User: How can an antibody cover a site where exposed leucines lie beside charged side chains of both signs?

The target is a DUF2087 domain-containing protein: MAPSDPGGLHWRRVLATLGNSHARTAYAQILLGAGLPELLPGVKEQQRSRALAALLASGLVEQRTPGGLVASETVFRELLAQQPRQPQTGPDRFLRLGRIVNYPANRAERRRLLERIAGEIAAPGEQLTEQQVNERLLDYADDVVLLRRYLVDFGLLQRTRSGSSYCLPPD

The starting Fv is: VH: EVQLVQSGAEVKKPGASVKVSCKASGYTFTNSDMHWVRQAPGQGLEWMGRIDPDDGNTNYAQKFQGRVTMTRDTSISTAYMELSRLRSDDTAVYYCARFYSMYWGQGTLVTVSS VL: QSVLTQPPSVSEAPRQRVTISCSGSSSNFGDNLVHWYQQLPGKAPKLLIYYNFFRAAGVSDRFSGSKSGTSASLAISGLQSEDEADYYCAADDFDLGTGVFGGGTKLTVL

The predicted pose of the binder on its target:
């Protein structure tokens, strides 16, 4: 889900809310059955109101009908459903947090992984120095030299005739 | 019981200033912001600003920036709103309120006339 | 600066249900708490609903509030002639530290 989707449940909002100590404390109190008069004793009204607003806006807390607060029983399941597990057959099988865990032994699978990386690090027509390529490849692997060599060996990145730069191959 | 008691009605000339007081009782004065709201005859409610009585921090509606000053005296649990360079369209009832509650002052009529 | 938009007037027959809308102009409206006030002619405003949906003490359960990410609503069921009044939504903008009122809605009970 895009970070700027104001109509959807958003995991960044949930984490930011729980990062605030007043909101986190109020959330725990609501989990234990506290009602509005019992929230955040000794905290100024503005701070209590802000914490409650954040809990409601994030979806962590909902209205209990009639008139009350309840922690959502489904918010975390709903957030997990927005990011379903990737199929084991795609390039993501070989990535963890966007970084290569291992290279596929199967050449076709390796090519698909490398194609994705090539398309992510360079635009059509872009000329890159070796240093620029290495810097962009650091997002994917510790051994950037190996990764760059694979991209060249698979024909997914070309070293120019001058030897000074790299580019994507023509269509 | 929570009470907000405001100073009495005032008649002022254009260009003058008015200072309305609001004495709070029945709760811890420094725990809640005090808001000021006005209503001109036949018009809707208009939020003017707020003050945190604990540290004196204020926020004002842009319309009143430069003309309004909100202060408080915690020793007597009293908030103040001063509006300067009065114009005839400042004629209104001025309320102090705890914005998230049923507790509003009784209102102070300020009449600005030449 | 935040603006809250309400219809200028609504009307409905006795014993029916009416809904008064309130929409915010700012992108952070979903993060704000909305409150509702009733103002009878010649009277000071009276809090009906606070924090989106809590009824104030002494307020009939015929009044209810709700809020989505794009708007808030006050619903009044079982309309009575005594419900004829002006109704205001209000919000706190926690990012700006300011409050705001809607323009008000005049309810007429036919």
């Amino acid at each position: 889900m895009a970070p700027s989707d104001p109509g959807g449940l958003h995991w960044r909002r949930v984490l930011a809310t729980l990062g605030n100590s007043h909101a986190r404390t109020a959330y725990a109190q609501i989990l234990l059955g506290a009602g509005l008069p019992e929230l955040l004793p000794g905290v100024k009204e503005q701070q209590r109101s802000r914490a409650l607003a954040a809990l409601l806006a994030s979806g962590l807390v909902e209205q209990r009908t009639p008139g009350g607060l309840v922690a959502s029983e489904t918010v975390f399941r709903e957030l997990l459903a927005q990011q379903p597990r990737q199929p084991q057959t795609g390039p993501d099988r070989f990535l963890r947090l966007g970084r290569i865990v291992n290279y596929p032994a199967n050449r076709a699978e390796r090519r698909r992984l490398l194609e994705r990386i090539a398309g992510e690090i360079a635009a059509p027509g872009e000329q890159l120095t070796e240093q620029q390529v290495n810097e962009r490849l650091l997002d994917y692997a510790d051994d950037v030299v190996l990764l760059r060599r694979y991209l060249v060996d698979f024909g997914l990145l070309q070293r120019t005739r001058s030897g000074s730069s790299y580019c994507l191959p023509p269509d | 019981e929570v009470q907000l008691v405001q100073s009495g009605a005032e008649v002022k000339k254009p260009g003058a200033s008015v200072k309305v007081s609001c004495k709070a009782s029945g709760y811890t004065f420094t725990n809640s912001d005090m808001h000021w709201v006005r209503q001109a005859p036949g018009q809707g409610l208009e939020w003017m600003g707020r003050i945190d009585p604990d540290d004196g921090n204020t926020n004002y509606a842009q319309k009143f920036q430069g003309r309004v000053t909100m202060t408080r005296d915690t020793s007597i649990s009293t908030a103040y709103m001063e509006l300067s360079r009065l114009r005839s369209d400042d004629t209104a009832v001025y309320y102090c309120a705890r914005f998230y509650s049923m507790y509003w002052g009784q209102g102070t009529l300020v009449t600005v006339s030449s | 600066q935040s603006v809250l938009t309400q219809p200028p007037s609504v009307s409905e027959a006795p014993r029916q249900r009416v809904t008064i809308s309130c929409s915010g102009s700012s992108s952070n409206f979903g993060d704000n708490l909305v409150h509702w006030y009733q103002q009878l002619p010649g009277k000071a405003p009276k809090l009906l609903i606070y924090y989106n949906f809590f009824r104030a003490a002494g307020v009939s359960d015929r009044f209810s509030g709700s809020k989505s990410g794009t708007s808030a609503s006050l619903a009044i069921s079982g309309l009575q002639s005594e419900d004829e009044a002006d109704y205001y939504c209000a919000a706190d903008d926690f990012d700006l530290g300011t409050g705001v009122f809607g323009g008000g809605t005049k309810l007429t009970v036919l």

Advisor: It must bury nonpolar surface while leaving charged groups either water or a partner. All structures and outcomes here are computed by a model, not measured. Binder residues are marked heavy or light, unmarked ones belong to the target, and numbering runs sequentially along each chain.

User: What happens with heavy Y100->E, light Y51->Q and light F53->Q?

Advisor: The variant ranks far worse than its parent, the starting design, and cannot be placed reliably. The light rings normally cover L36, L52, L56 and L69, which polar glutamines probably suit poorly. The new glutamate might also repel E45.

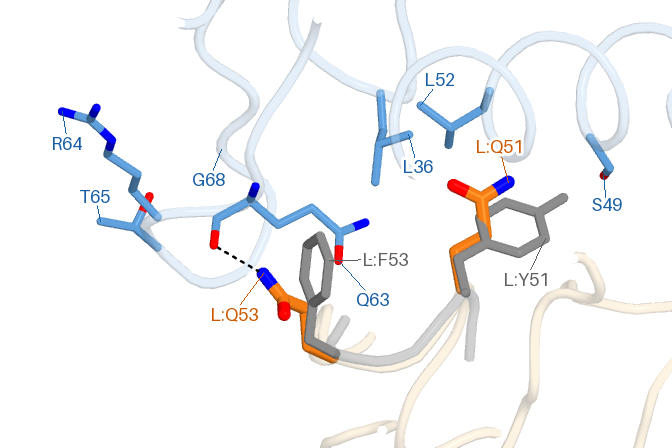
Light Y51->Q and light F53->Q near L36, L52 and Q63, with old side chains gray, new ones orange and target residues blue. Each close-up shows one of several predicted models, with close polar atoms joined by dashes; the text follows the consensus of the predictions, so the two can differ.

User: And heavy N31->W with heavy S32->Y?

Advisor: Computed binding goes down. Heavy W31 keeps the backbone hydrogen bond to E45, but that glutamate loses its hydrogen bond from serine and its salt bridge with heavy R98. Added bulk may disturb this polar cluster.

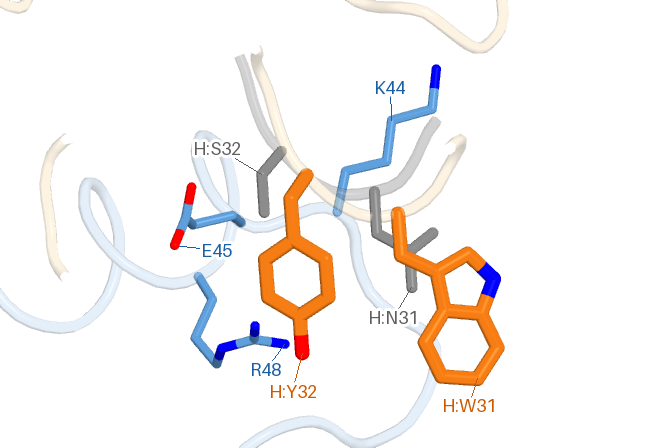
Heavy N31->W and heavy S32->Y beside K44, E45 and R48.

User: What about heavy D33->F, heavy R98->M and light Y51->L?

Advisor: Predicted affinity is far lower. The antibody sits differently, with heavy F33 against E45, whereas the aspartate lies against Q46. Methionine cannot keep the E45 salt bridge, and light L51 meets L52 and A53 but leaves L36 and S49.

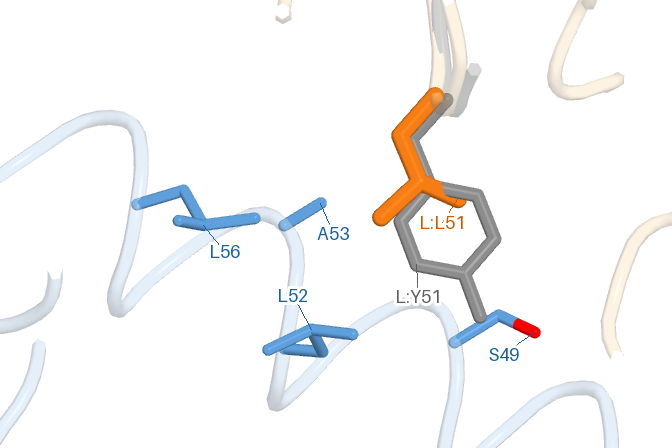
Light Y51->L near L52 and A53, with the parent overlaid on the new pose.

User: Light D31->P, light N52->F and light F53->W?

Advisor: This ranks lower. Proline gives up the R13 salt bridge, tryptophan keeps L56 and Q63 but loses L69, and light F52 finds no lasting partner. Either lost contact could contribute.

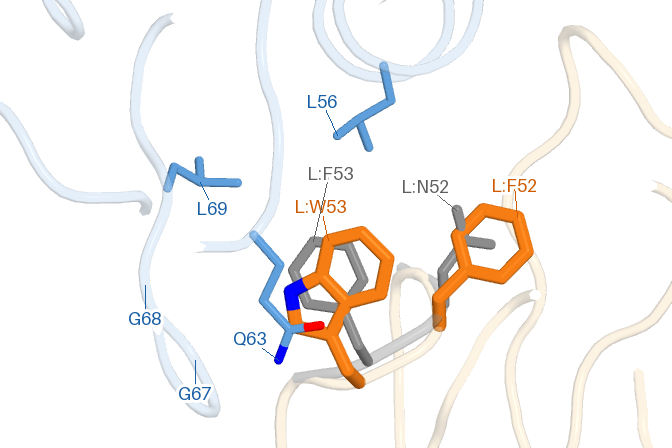
Light F53->W and light N52->F near L56, Q63 and L69.

User: How does heavy N31->W fare with light L33->N?

Advisor: It is expected to be a much weaker binder, with no dependable placement. In the parent, light L33 rests on S49 and A53, a helix face that may prefer leucine to a polar amide, though neither swap is tested alone.

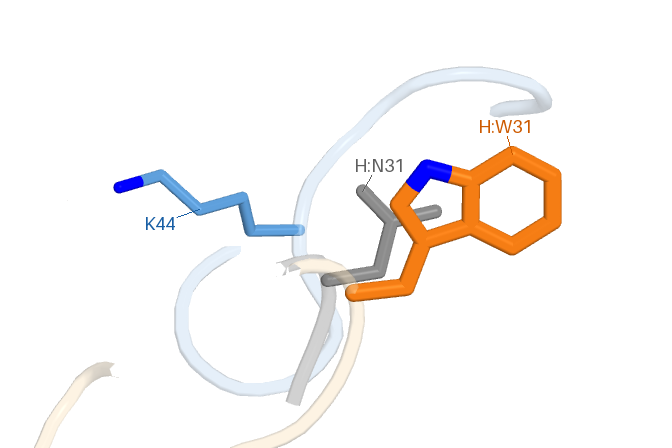
Heavy N31->W near K44, overlaid on the parent's pose.

User: Heavy S32->G and light F53->K?

Advisor: Computed binding drops sharply, and the antibody docks differently. Glycine has no hydroxyl to offer E45, while lysine does not take over the ring's contacts with L56, Q63 and L69, plausibly because burying a charge is costly.

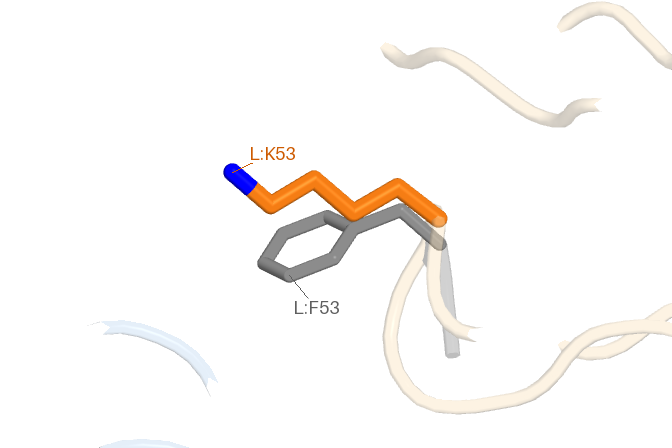
Light F53->K, with the parent overlaid on the new pose.

User: What of light L33->H, light F53->L and light F54->Y?

Advisor: The variant ranks far lower, and its pose is uncertain. The parent's two phenylalanines share L69 and extend to L56 and L36. Changing their shape or polarity may spoil that fit, as might histidine against A53.

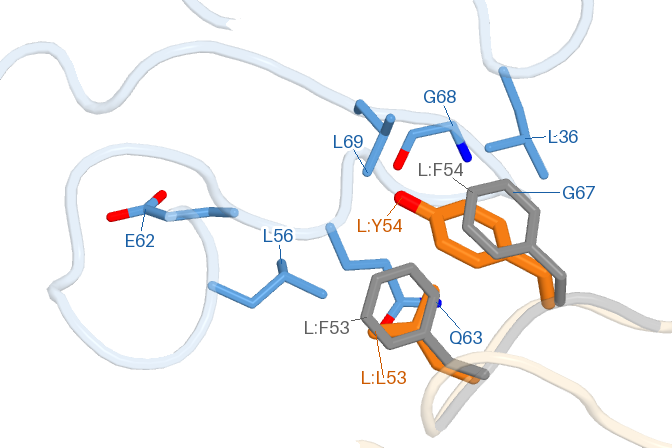
Light F54->Y and light F53->L near L36, L56 and L69, overlaid on the parent's pose.

User: Heavy T30->S with heavy Y100->F?

Advisor: Predicted affinity is about unchanged, and the parent stays. Heavy position 30 only grazes K44 either way. Phenylalanine loses tyrosine's close fit against E45 and S49, suggesting that this contact contributes little.

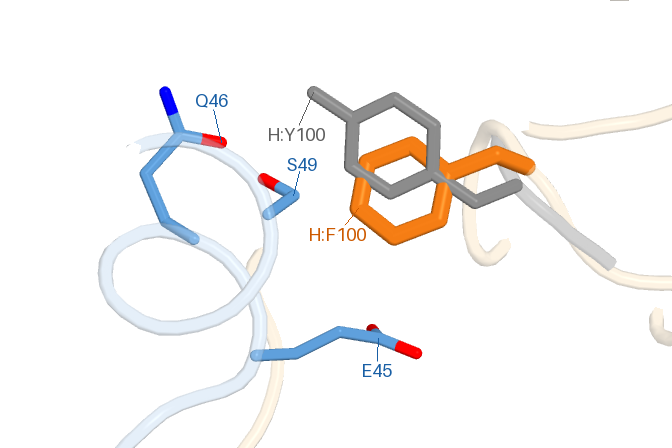
Heavy Y100->F beside E45, Q46 and S49.

User: And heavy D52->W with light F53->W?

Advisor: This ranks much worse. Heavy W52 trades the K44 salt bridge for contact with V43 and K44, the antibody shifts, and heavy N31 and heavy S32 lose their hydrogen bonds to E45. Light W53 gains one to Q63 but again leaves L69.

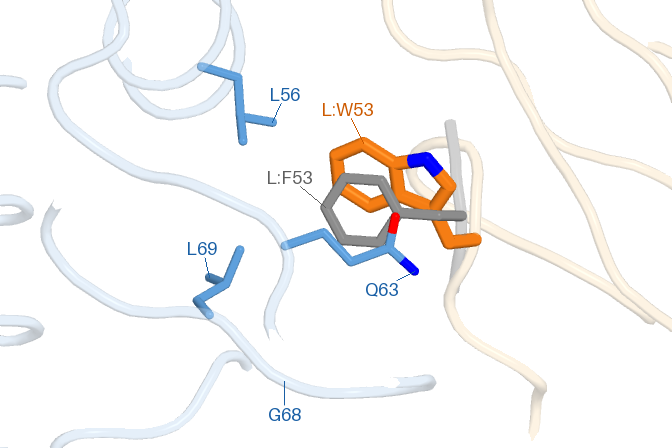
Light F53->W beside L56, Q63 and L69.

User: Heavy R98->L, heavy Y100->F and light L33->M?

Advisor: Computed binding falls steeply, and no clear pose emerges. Since heavy F100 is tolerated in another variant, suspicion falls on removing the arginine beside E45 or reshaping the contact with S49 and A53.

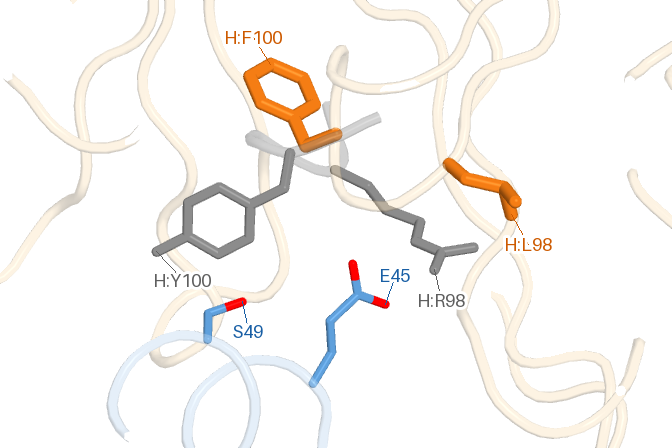
Heavy Y100->F and heavy R98->L near E45 and S49.

User: What do heavy S32->K and heavy D54->Y do?

Advisor: They lower predicted affinity. Lysine replaces a hydrogen bond to E45 with a positive charge near R48, and tyrosine forfeits a K44 salt bridge. Both look electrostatically unfavorable, and E45 also loses its bonds to heavy N31 and heavy R98.

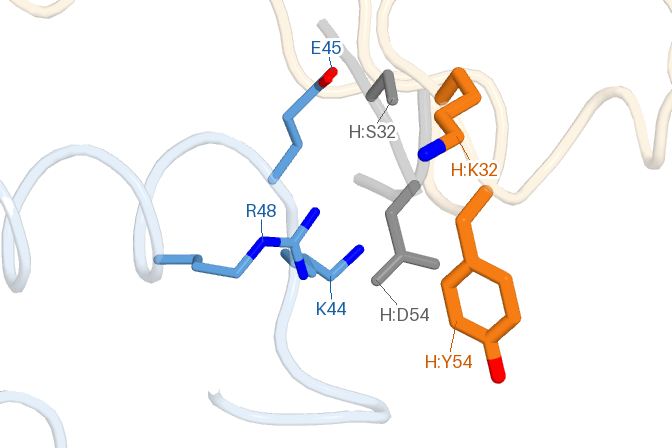
Heavy S32->K and heavy D54->Y near K44, E45 and R48.

User: Heavy D52->Y, heavy D54->W and light Y50->V?

Advisor: A far weaker binder is expected, without a trustworthy pose. Both carboxylates that pair with K44 are gone, as is a framework ring against L36. Aromatic bulk probably cannot replace that charge pairing.

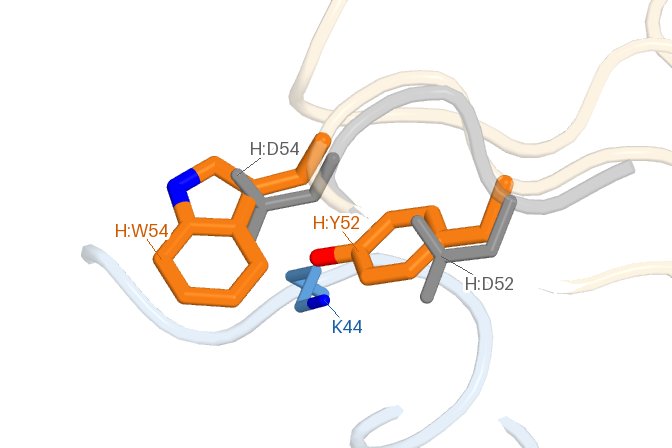
Heavy D52->Y and heavy D54->W around K44, overlaid on the parent's pose.

User: How about heavy R50->S and light D31->N?

Advisor: The variant ranks worse. Heavy R50 only brushes Q46 in the parent, so the likelier cause is the lost R13 salt bridge. Asparagine has aspartate's size but lacks its charge.

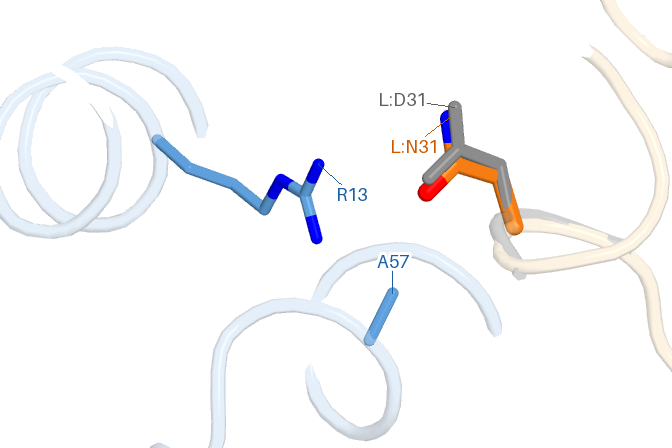
Light D31->N near R13 and A57.

User: Heavy S32->R, heavy R98->V and light Y51->V?

Advisor: Predicted affinity is much lower, and the placement is unresolved. The swaps replace two partners of E45, and valine is probably too short to span L36, S49 and L52 as light Y51 does.

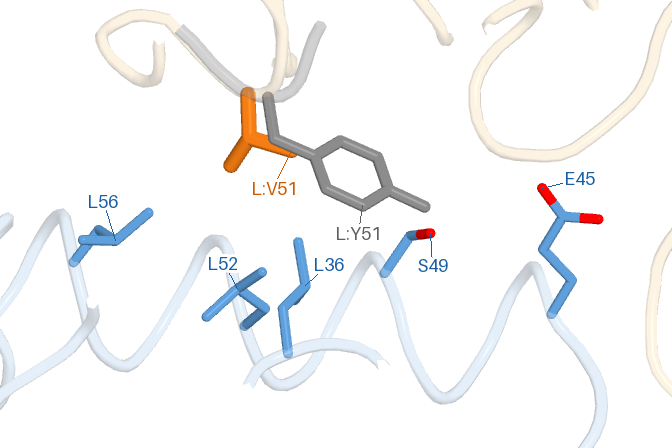
Light Y51->V near L36, S49 and L52.

User: Light Y51->N with light F94->H?

Advisor: It ranks far below the parent, with no settled pose. Light Y51 normally covers L36 and L52, while light F94 lies along S49, R50 and A53. Smaller, more polar side chains likely cover these helical surfaces less well.

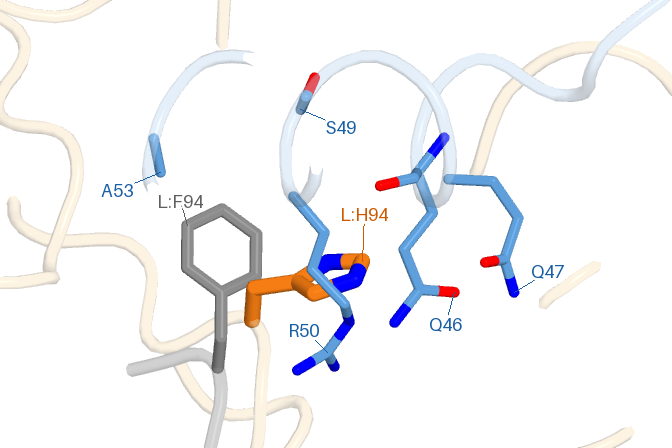
Light F94->H near S49, R50 and A53, overlaid on the parent's pose.

User: And light N32->M with light G97->D?

Advisor: Computed binding goes up, and this variant becomes the parent. Where glycine makes no lasting contact, aspartate forms a salt bridge with the target's R50. That is the likelier source of the gain, since light position 32 has no stable partner before or after. Heavy Y100 meanwhile loses its contact with S49.

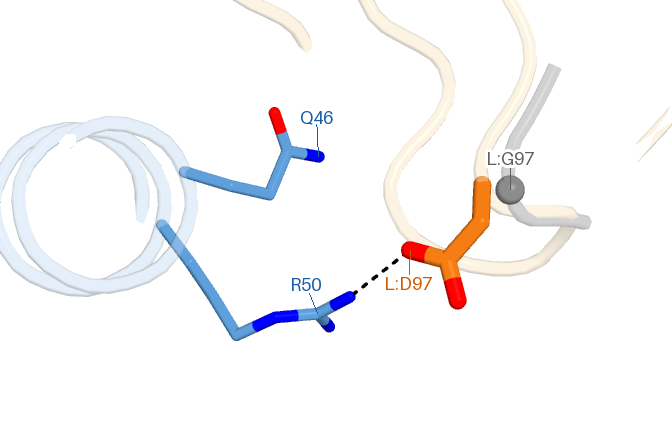
Light G97->D beside the target's Q46 and R50.

User: What about heavy N31->K, heavy F99->Y and heavy Y100->P?

Advisor: The variant ranks higher than the new parent, and all three swaps are kept. Heavy K31 retains the backbone bond to E45 and adds a hydrogen bond to the G42 backbone. Unlike the phenylalanine, heavy Y99 settles against E45, Q46 and S49, hydrogen bonding to S49, while heavy P100 largely withdraws from E45. That glutamate loses its heavy R98 salt bridge and heavy S32 contact but gains a hydrogen bond from light Y51. The new contacts seem to outweigh the losses, though no single swap can be credited.

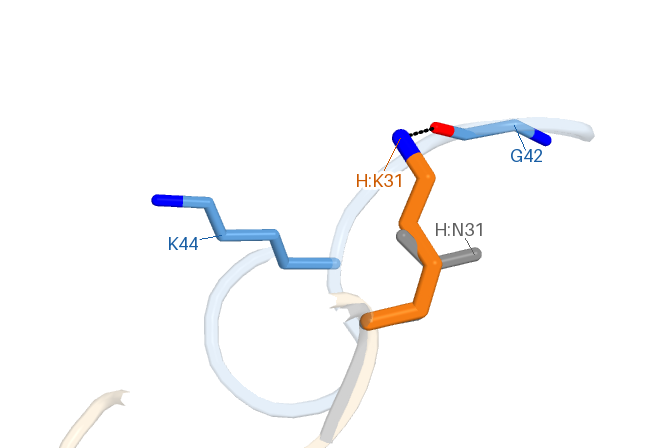
Heavy N31->K near G42 and K44.

User: Which design is best overall?

Advisor: It carries light N32->M, light G97->D, heavy N31->K, heavy F99->Y and heavy Y100->P. It ranks far better than the start, with a confidently predicted interface.

Its sequence is: VH: EVQLVQSGAEVKKPGASVKVSCKASGYTFTKSDMHWVRQAPGQGLEWMGRIDPDDGNTNYAQKFQGRVTMTRDTSISTAYMELSRLRSDDTAVYYCARYPSMYWGQGTLVTVSS VL: QSVLTQPPSVSEAPRQRVTISCSGSSSNFGDMLVHWYQQLPGKAPKLLIYYNFFRAAGVSDRFSGSKSGTSASLAISGLQSEDEADYYCAADDFDLDTGVFGGGTKLTVL

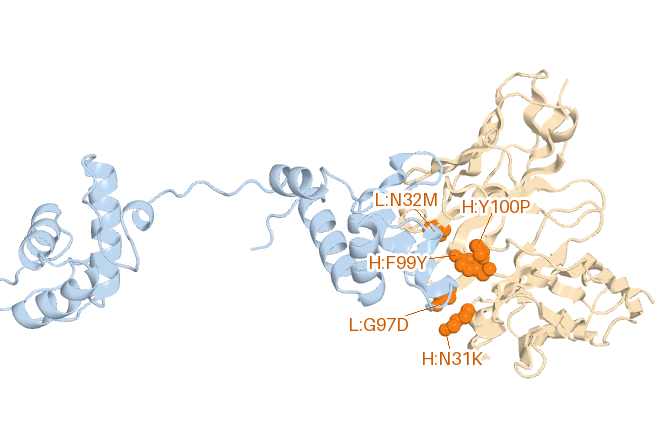
The final complex, with the target pale blue, the binder pale orange and changed side chains as orange spheres.

User: So what does this target want from a binder?

Advisor: The predictions favor aromatic rings at light 50, 51, 53 and 54 over the patch of L36, L52, L56 and L69, with light L33 and light F94 against S49 and A53. Around that patch, they favor carboxylates facing positive charges: heavy D52 and heavy D54 at K44, light D31 at R13, and light D97 at the target's R50. From G42 to S49, they favor hydrogen bonding through heavy K31, heavy D33 and heavy Y99. A ring at heavy 100 and a salt bridge to E45 appear dispensable in that setting.

Because the swaps come in groups, these preferences are inferences. They argue against shrinking the light chain's contact rings or making them more polar, neutralizing the paired aspartates, and placing bulky or positive side chains at heavy 32.